# Substitutions in a minibinder against a DUF4426 domain-containing protein

The target was a DUF4426 domain-containing protein from a Xanthomonadaceae bacterium.

Target sequence: MKTPALLLLVLLTACSGAEPPRAAVLSQPVDSQADFGDLRVHYNALPTLSLSEAVARQYGVDRDAGSAMLVVAVRRVAGGDELAAQAEVSAKVQDLQGAVQRVDFATVKTGDYSDHIGAFDISPRDTYRFEITVKSAGRTEVVKFQRDF

Starting binder sequence: GKRSKLLEFLYNALKKLGGFALFLLFQLFADVKDPKELEAEYNRIKDLFKKLGSNKDLSPAQRKHYEAIFKKFEKVYEEQMKEIEKAAAANQ

A model of the two together, with the target as the first chain:
């Protein structure tokens, strides 16, 4: 209902006080995706404190200032649709000092669709480089991106 | 108008993002502590899913997917409402 009005209200709320910013979550790239033929990978990373407690429980992560959540969704594109795809997902996260973390993913199902969710450690106001490896249907694809926290 | 832009944005997000769209929908509720406000936002999203469900061009897979997203969304809404009510009782 209110793409400009809702987003504006959420942004104004985020700017007006000590409340956790709902607008900060919506300002993250919504459509971060990589395409490899008919394989589509959606991904995002965000601090766990930006989640409500109910949402954090849904994804099985603890809300903590020192952690972020990586979400990876693998889909097969067919005839204008995005269908479920079986995939093995792994990821490495590297800070600017070269320290590497491996993300341990859990699978969260919604109907026939699966998303891969895992937490990793962050320091505030630092930069992280991500390498997501997706293995599906005998293919291996790599998504690389960078985020500041 | 504005409502049709919001519906198109959310429809495309749901179509492309699957369960990830559910995550984004929940962030609209982050830290809502007023139960009337939370219920109002829930009802807006519920109406969106009713409109999506009436779309004649949905494939069976898309329809099943949107139904599963809504079920999870409703469960999280109920949990968040219970947490608000529990916090209110603890403050008495």

All structures and binding outcomes reported here were computed, not measured.

## 1. H65N

In silico, H65N raised affinity for the target. In binder helix 4, H65 had packed against target Y113. Asparagine kept that contact, leaned on target D112 and hydrogen-bonded to its backbone, while binder K72 gained a hydrogen bond to target T110. The compact amide apparently suited this polar loop. The mutant became the template, the best design so far.

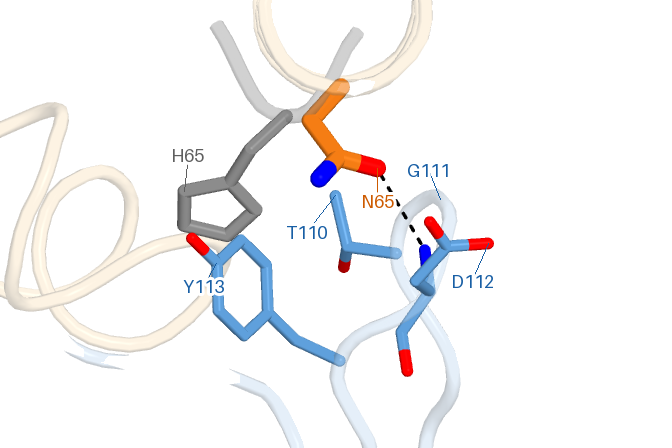
H65N beside target T110, G111, D112 and Y113, with the old side chain gray, the new one orange and target residues blue. In every panel, a dashed line is a polar contact in that particular model; a bond that most other predictions lack is treated as absent in the text.

## 2. L10M

For the L10M mutant, predicted binding persisted essentially unchanged. Neither residue at this helix 1 position made steady contact with the target. In a shifted pose, binder F26 gained target Q58 and Y59 while binder F23 lost target L51. The template was kept.

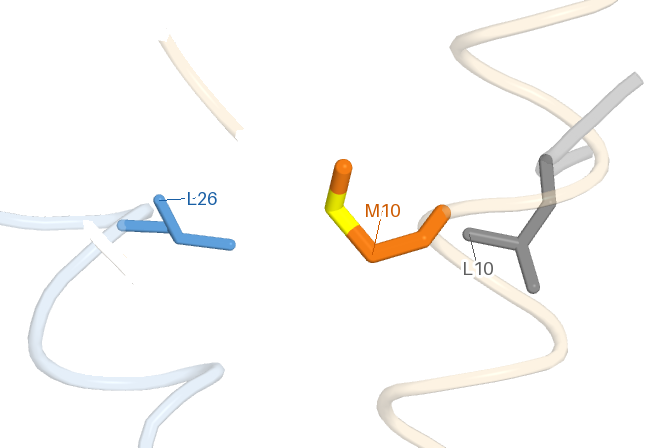
L10M near target L26, with the old binder overlaid on the new pose.

## 3. K16E

It would seem that K16E left predicted affinity about where it was. In the template, K16 of helix 1 rested against target E82, near the like charge of target R40. Glutamate only grazed E82, and the pose moved. Charge here appeared to matter little, and K16 was retained.

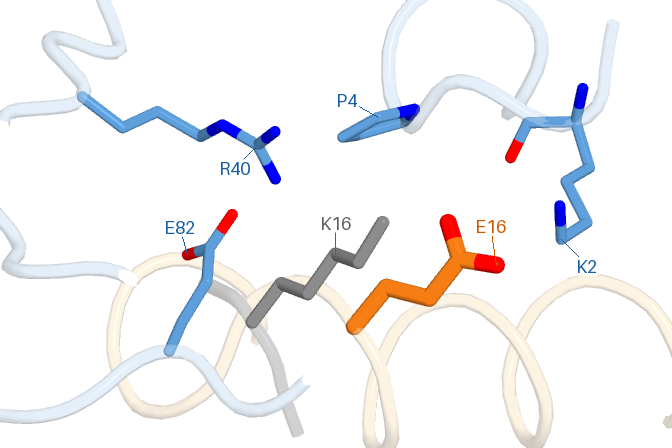
K16E with target R40 and E82.

## 4. K15Y

In silico, K15Y did not appreciably alter affinity. K15, in helix 1, had formed a salt bridge with target D81 and a backbone hydrogen bond to target Y113, whereas tyrosine made no lasting contact. Those interactions therefore seemed dispensable. The template stood.

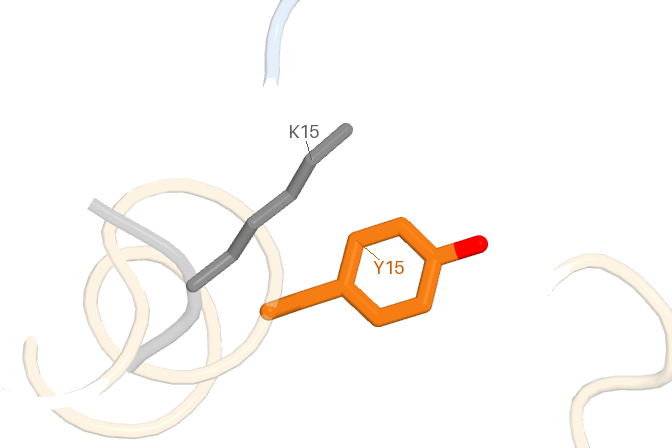
K15Y, with the old binder overlaid on the new pose and no target residue close enough to draw.

## 5. G19N

For the G19N mutant, predicted binding deteriorated. G19, in helix 2, lay just within reach of target Y59, R75, T110 and D115. Asparagine pressed against target T110 and Y113, and binder F23 lost its backbone hydrogen bond to target Y59. The added side chain may have crowded this close approach, and glycine was kept.

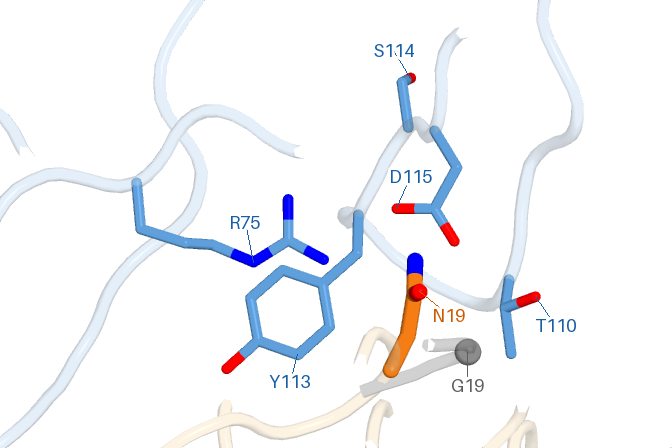
G19N among target R75, T110, Y113, S114 and D115.

## 6. R44H

R44H seemed to leave predicted affinity much as it was. Neither side chain at this helix 3 position engaged the target steadily, and contacts lost by binder K16, L17 and F20 carried no evident cost. The substitution was not adopted.

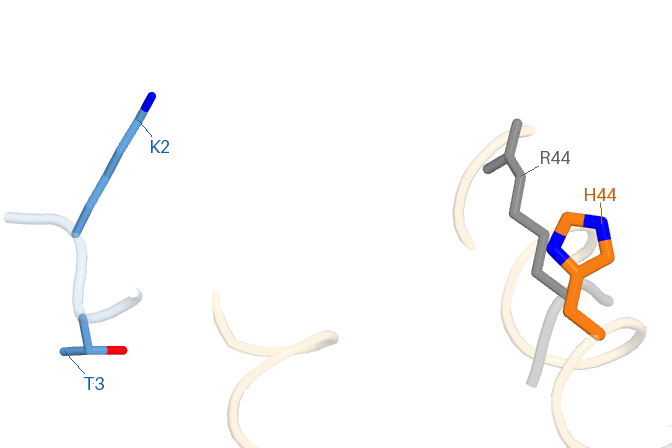
R44H near target K2 and T3.

## 7. L28M, E79Q and Q80R

In silico, L28M, E79Q and Q80R together lowered affinity. Position 28, in helix 2, had no steady target contact before or after. In helix 4, Q79 traded the salt bridge with target R57 for packing on target A54, and R80 lost the hydrogen bond to target S52. Either polar loss could have contributed. The template was retained.

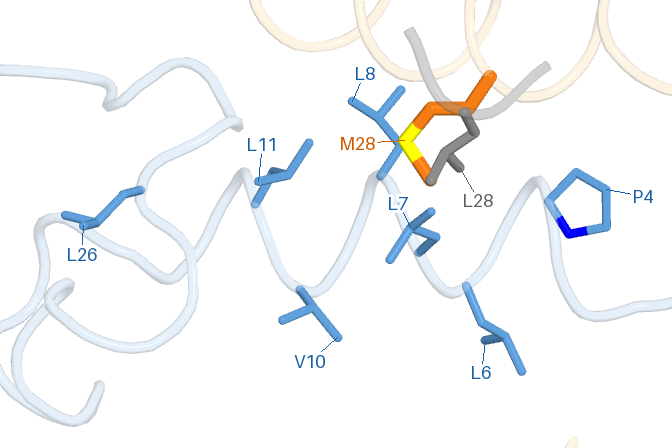
L28M with target L26 and residues near the target's N-terminus.

## 8. F20W, L28V and A30S

For the mutant combining F20W, L28V and A30S, all in helix 2, predicted binding improved greatly. F20 had lain on target H42, N44 and V71, with a backbone hydrogen bond to target D115. The larger tryptophan covered target H42, Y43, V71 and A73, a strand surface plausibly suited to a broad ring. V28 reached target L26, which leucine had not steadily done. Where A30 had only brushed target S50, serine nestled against target L51 and S52 and hydrogen-bonded to the S52 backbone.

The pose also shifted, bringing binder L22, F23 and F26 onto target T110, N44 and Q58, respectively. No single substitution could be credited, and all three entered the template.

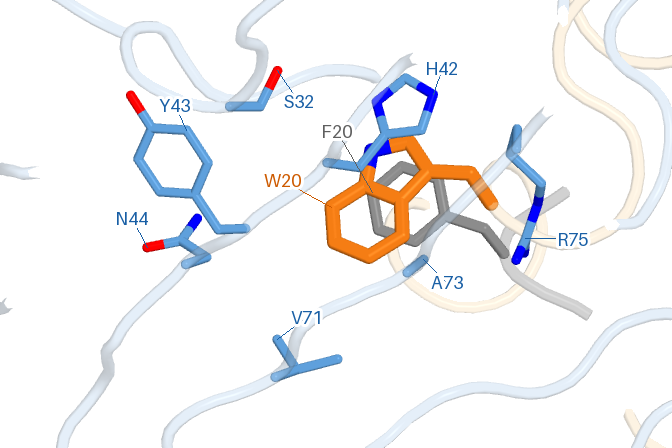
F20W against target H42, Y43, N44, V71 and A73.

## 9. D31Q

It would seem that D31Q left predicted affinity roughly where it was. Binder D31, in helix 2, had skimmed target S50, and glutamine touched target L26 just as lightly. Binder F9 reached target P29 in the shifted pose, to no evident benefit. The template was unchanged.

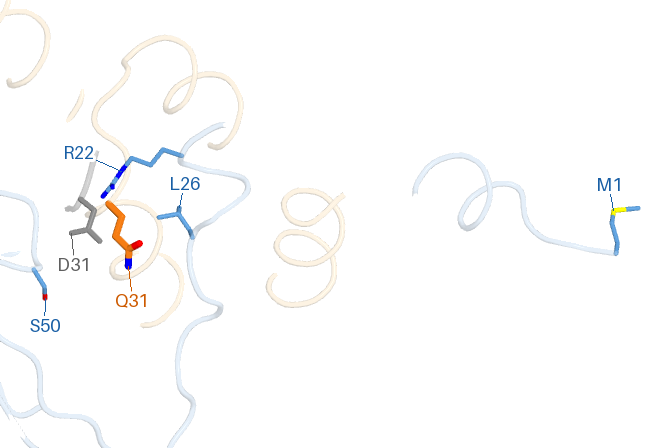
D31Q near target R22, L26 and S50.

## 10. D31S

In silico, D31S had little effect on affinity. The pose moved, and serine made no steady target contact. Binder position 31 thus appeared to be a tolerant site at the rim, and aspartate stayed.

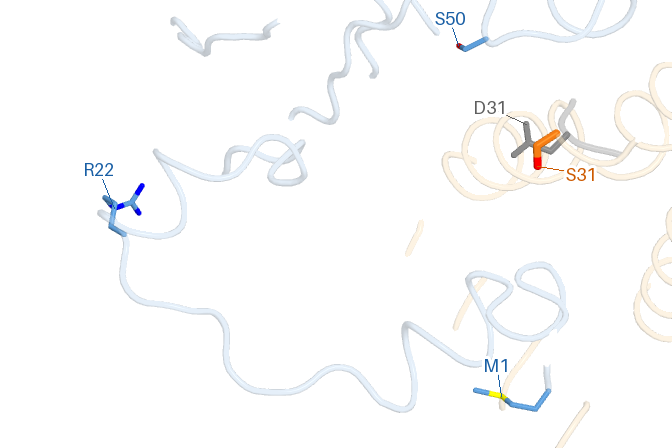
D31S near target M1, R22 and S50.

## 11. L6F, V28I and E79S

For the mutant with L6F, V28I and E79S, predicted binding weakened. In helix 1, F6 met target P21 and A23, where leucine had held no contact. However, I28 largely lost hold of target L26, and S79 reduced the salt bridge with target R57 to a hydrogen bond. The pose shifted, and binder S30 stopped packing against target S52. As in mutant 7, loss of the R57 salt bridge was a possible but unisolated cause. The template was kept.

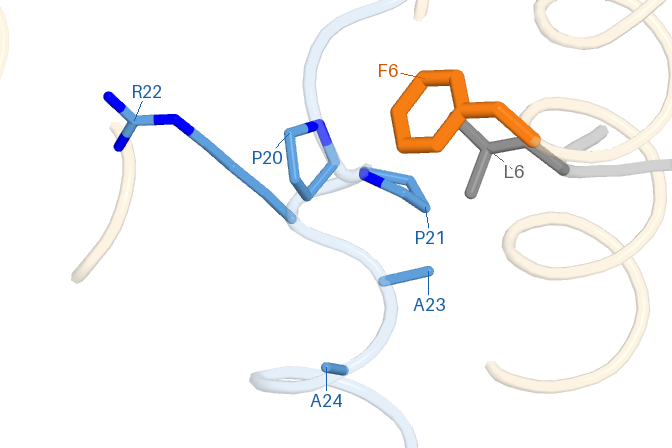
L6F beside target P20, P21, R22, A23 and A24.

## 12. R3N, G18L and E83R

R3N, G18L and E83R together appeared to leave predicted affinity far lower, and the complex could not be modelled reliably. R3, in helix 1, had made no steady contact, and loop residue G18 had grazed target Y113. E83, in helix 4, had lain against target E53 and formed a salt bridge with target R57. Repulsion between R83 and R57, or leucine straining the loop, might have been responsible. None was carried forward.

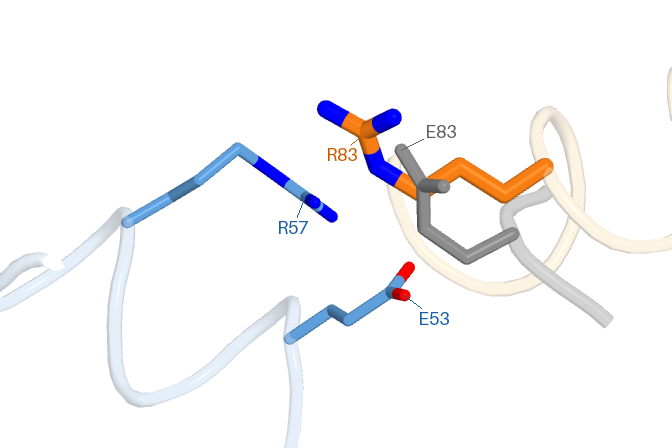
E83R with target E53 and R57.

## 13. I69P

In silico, I69P sharply lowered affinity. Proline still contacted target T110, as isoleucine had, but the pose changed. Binder L22 lost T110, and binder N65 exchanged its hydrogen bonding with target D112 for target Y113. Lacking a backbone amide hydrogen, proline probably distorted helix 4. I69 was retained.

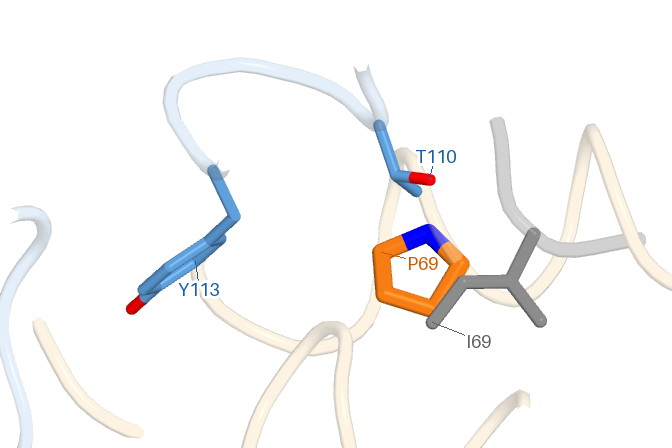
I69P beside target T110 and Y113.

## 14. Q80E

For the Q80E mutant, predicted binding declined. Glutamate kept the hydrogen bond to target S52 but packed against target A54 instead. In the shifted pose, binder S30 lost its hold on target L51 and S52, which new contacts from binder K15 and F29 apparently did not offset. A negative charge near target E53 may have been unfavorable. The template stood.

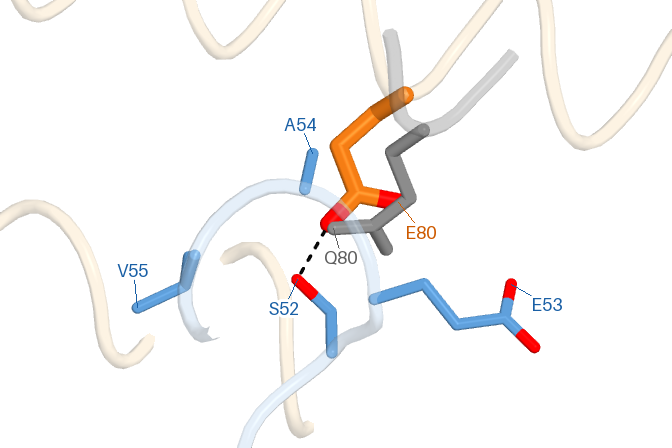
Q80E with target S52, E53, A54 and V55.

## 15. L17W, S30D and K72G

It would seem that L17W, S30D and K72G left predicted affinity much lower, with no dependable binding pose. L17, in helix 1, had only brushed target H42 and E82. S30 had hydrogen-bonded to the target S52 backbone, for which aspartate lacks a side-chain donor. Glycine removed the K72 side chain, which had contacted target Q58, K109 and T110, and may have loosened helix 4. These effects could not be separated, and the template was retained.

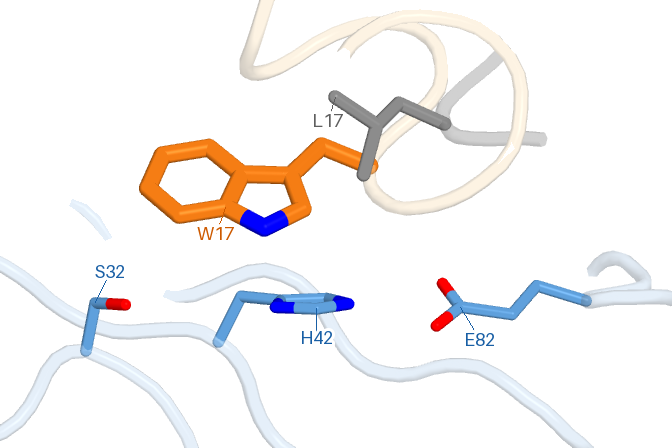
L17W near target S32, H42 and E82.

## 16. S30N

In silico, S30N reduced affinity. Asparagine hydrogen-bonded to the backbone of target S50 as well as S52, but neither it nor binder Q80 packed against S52 any longer. The snug fit of serine seemed to matter more than added hydrogen bonding, and S30 was kept.

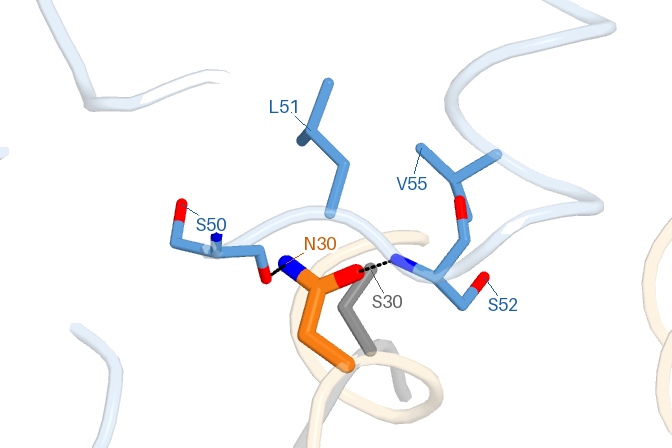
S30N with target S50, L51, S52 and V55.

## 17. L17K

For the L17K mutant, predicted binding improved greatly. Where leucine had scarcely reached target H42 and E82, lysine packed against both, formed a salt bridge with target D31 and hydrogen-bonded to target Q33. The pose adjusted, with binder F9 and V28 meeting target P29 and binder L24 meeting target D31. A long, positive side chain apparently complemented this acidic patch. The substitution was adopted.

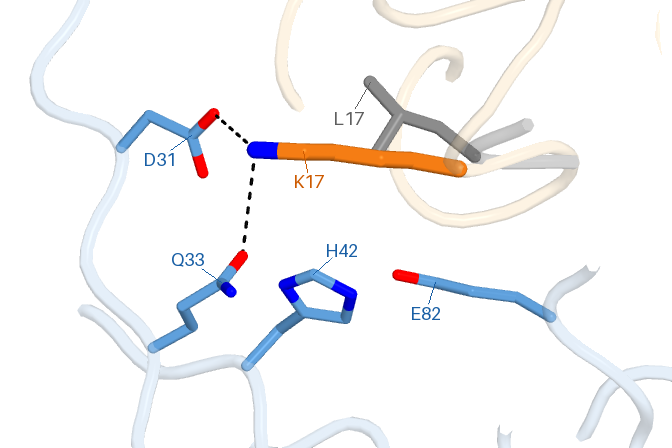
L17K with target D31, Q33, H42 and E82.

## Final design and target preferences

Mutant 17 was the best design overall, carrying L17K, F20W, L28V, A30S and H65N. It had a confidently modelled interface and far better predicted binding than the starting binder.

Final binder sequence: GKRSKLLEFLYNALKKKGGWALFLLFQVFSDVKDPKELEAEYNRIKDLFKKLGSNKDLSPAQRKNYEAIFKKFEKVYEEQMKEIEKAAAANQ

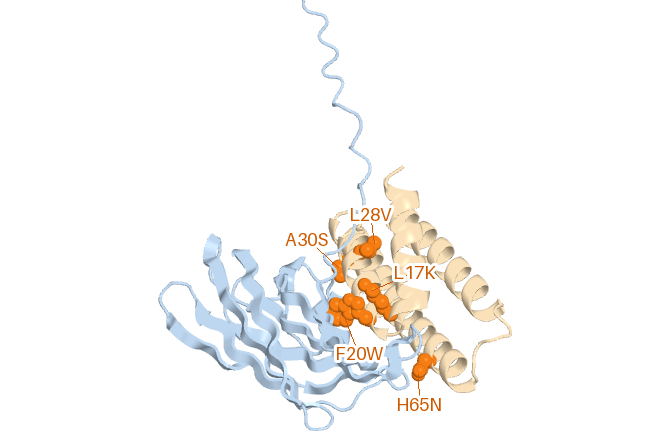
The final complex, with the target pale blue, the binder pale orange and side chains that differ from the start as orange spheres.

The predictions favored an aromatic center on helix 2. Binder W20 covered target H42, Y43, V71 and A73, F23 lay on target N44, L46, Y59 and V71, and F26 met target V55, Q58 and Y59. Nonpolar binder F9, L24 and V28 lined the target loop around P29. Most of these roles rested on modelled contacts rather than isolated substitutions.

Around this center, the predictions favored well-fitted polar side chains: lysine at binder position 17 for target D31 and Q33, asparagine at 65 for the target D112 loop, and a small serine at 30 and neutral glutamine at 80 for target S52. Keeping binder K72 against target K109 and T110, and acidic E79 and E83 beside target R57, also appeared prudent, although these were changed only in combinations.

The predictions disfavored proline within helix 4, asparagine in place of binder G19 or S30, and a negative charge at position 80. The substitutions tried at binder positions 10, 15, 16, 31 and 44 made little computed difference.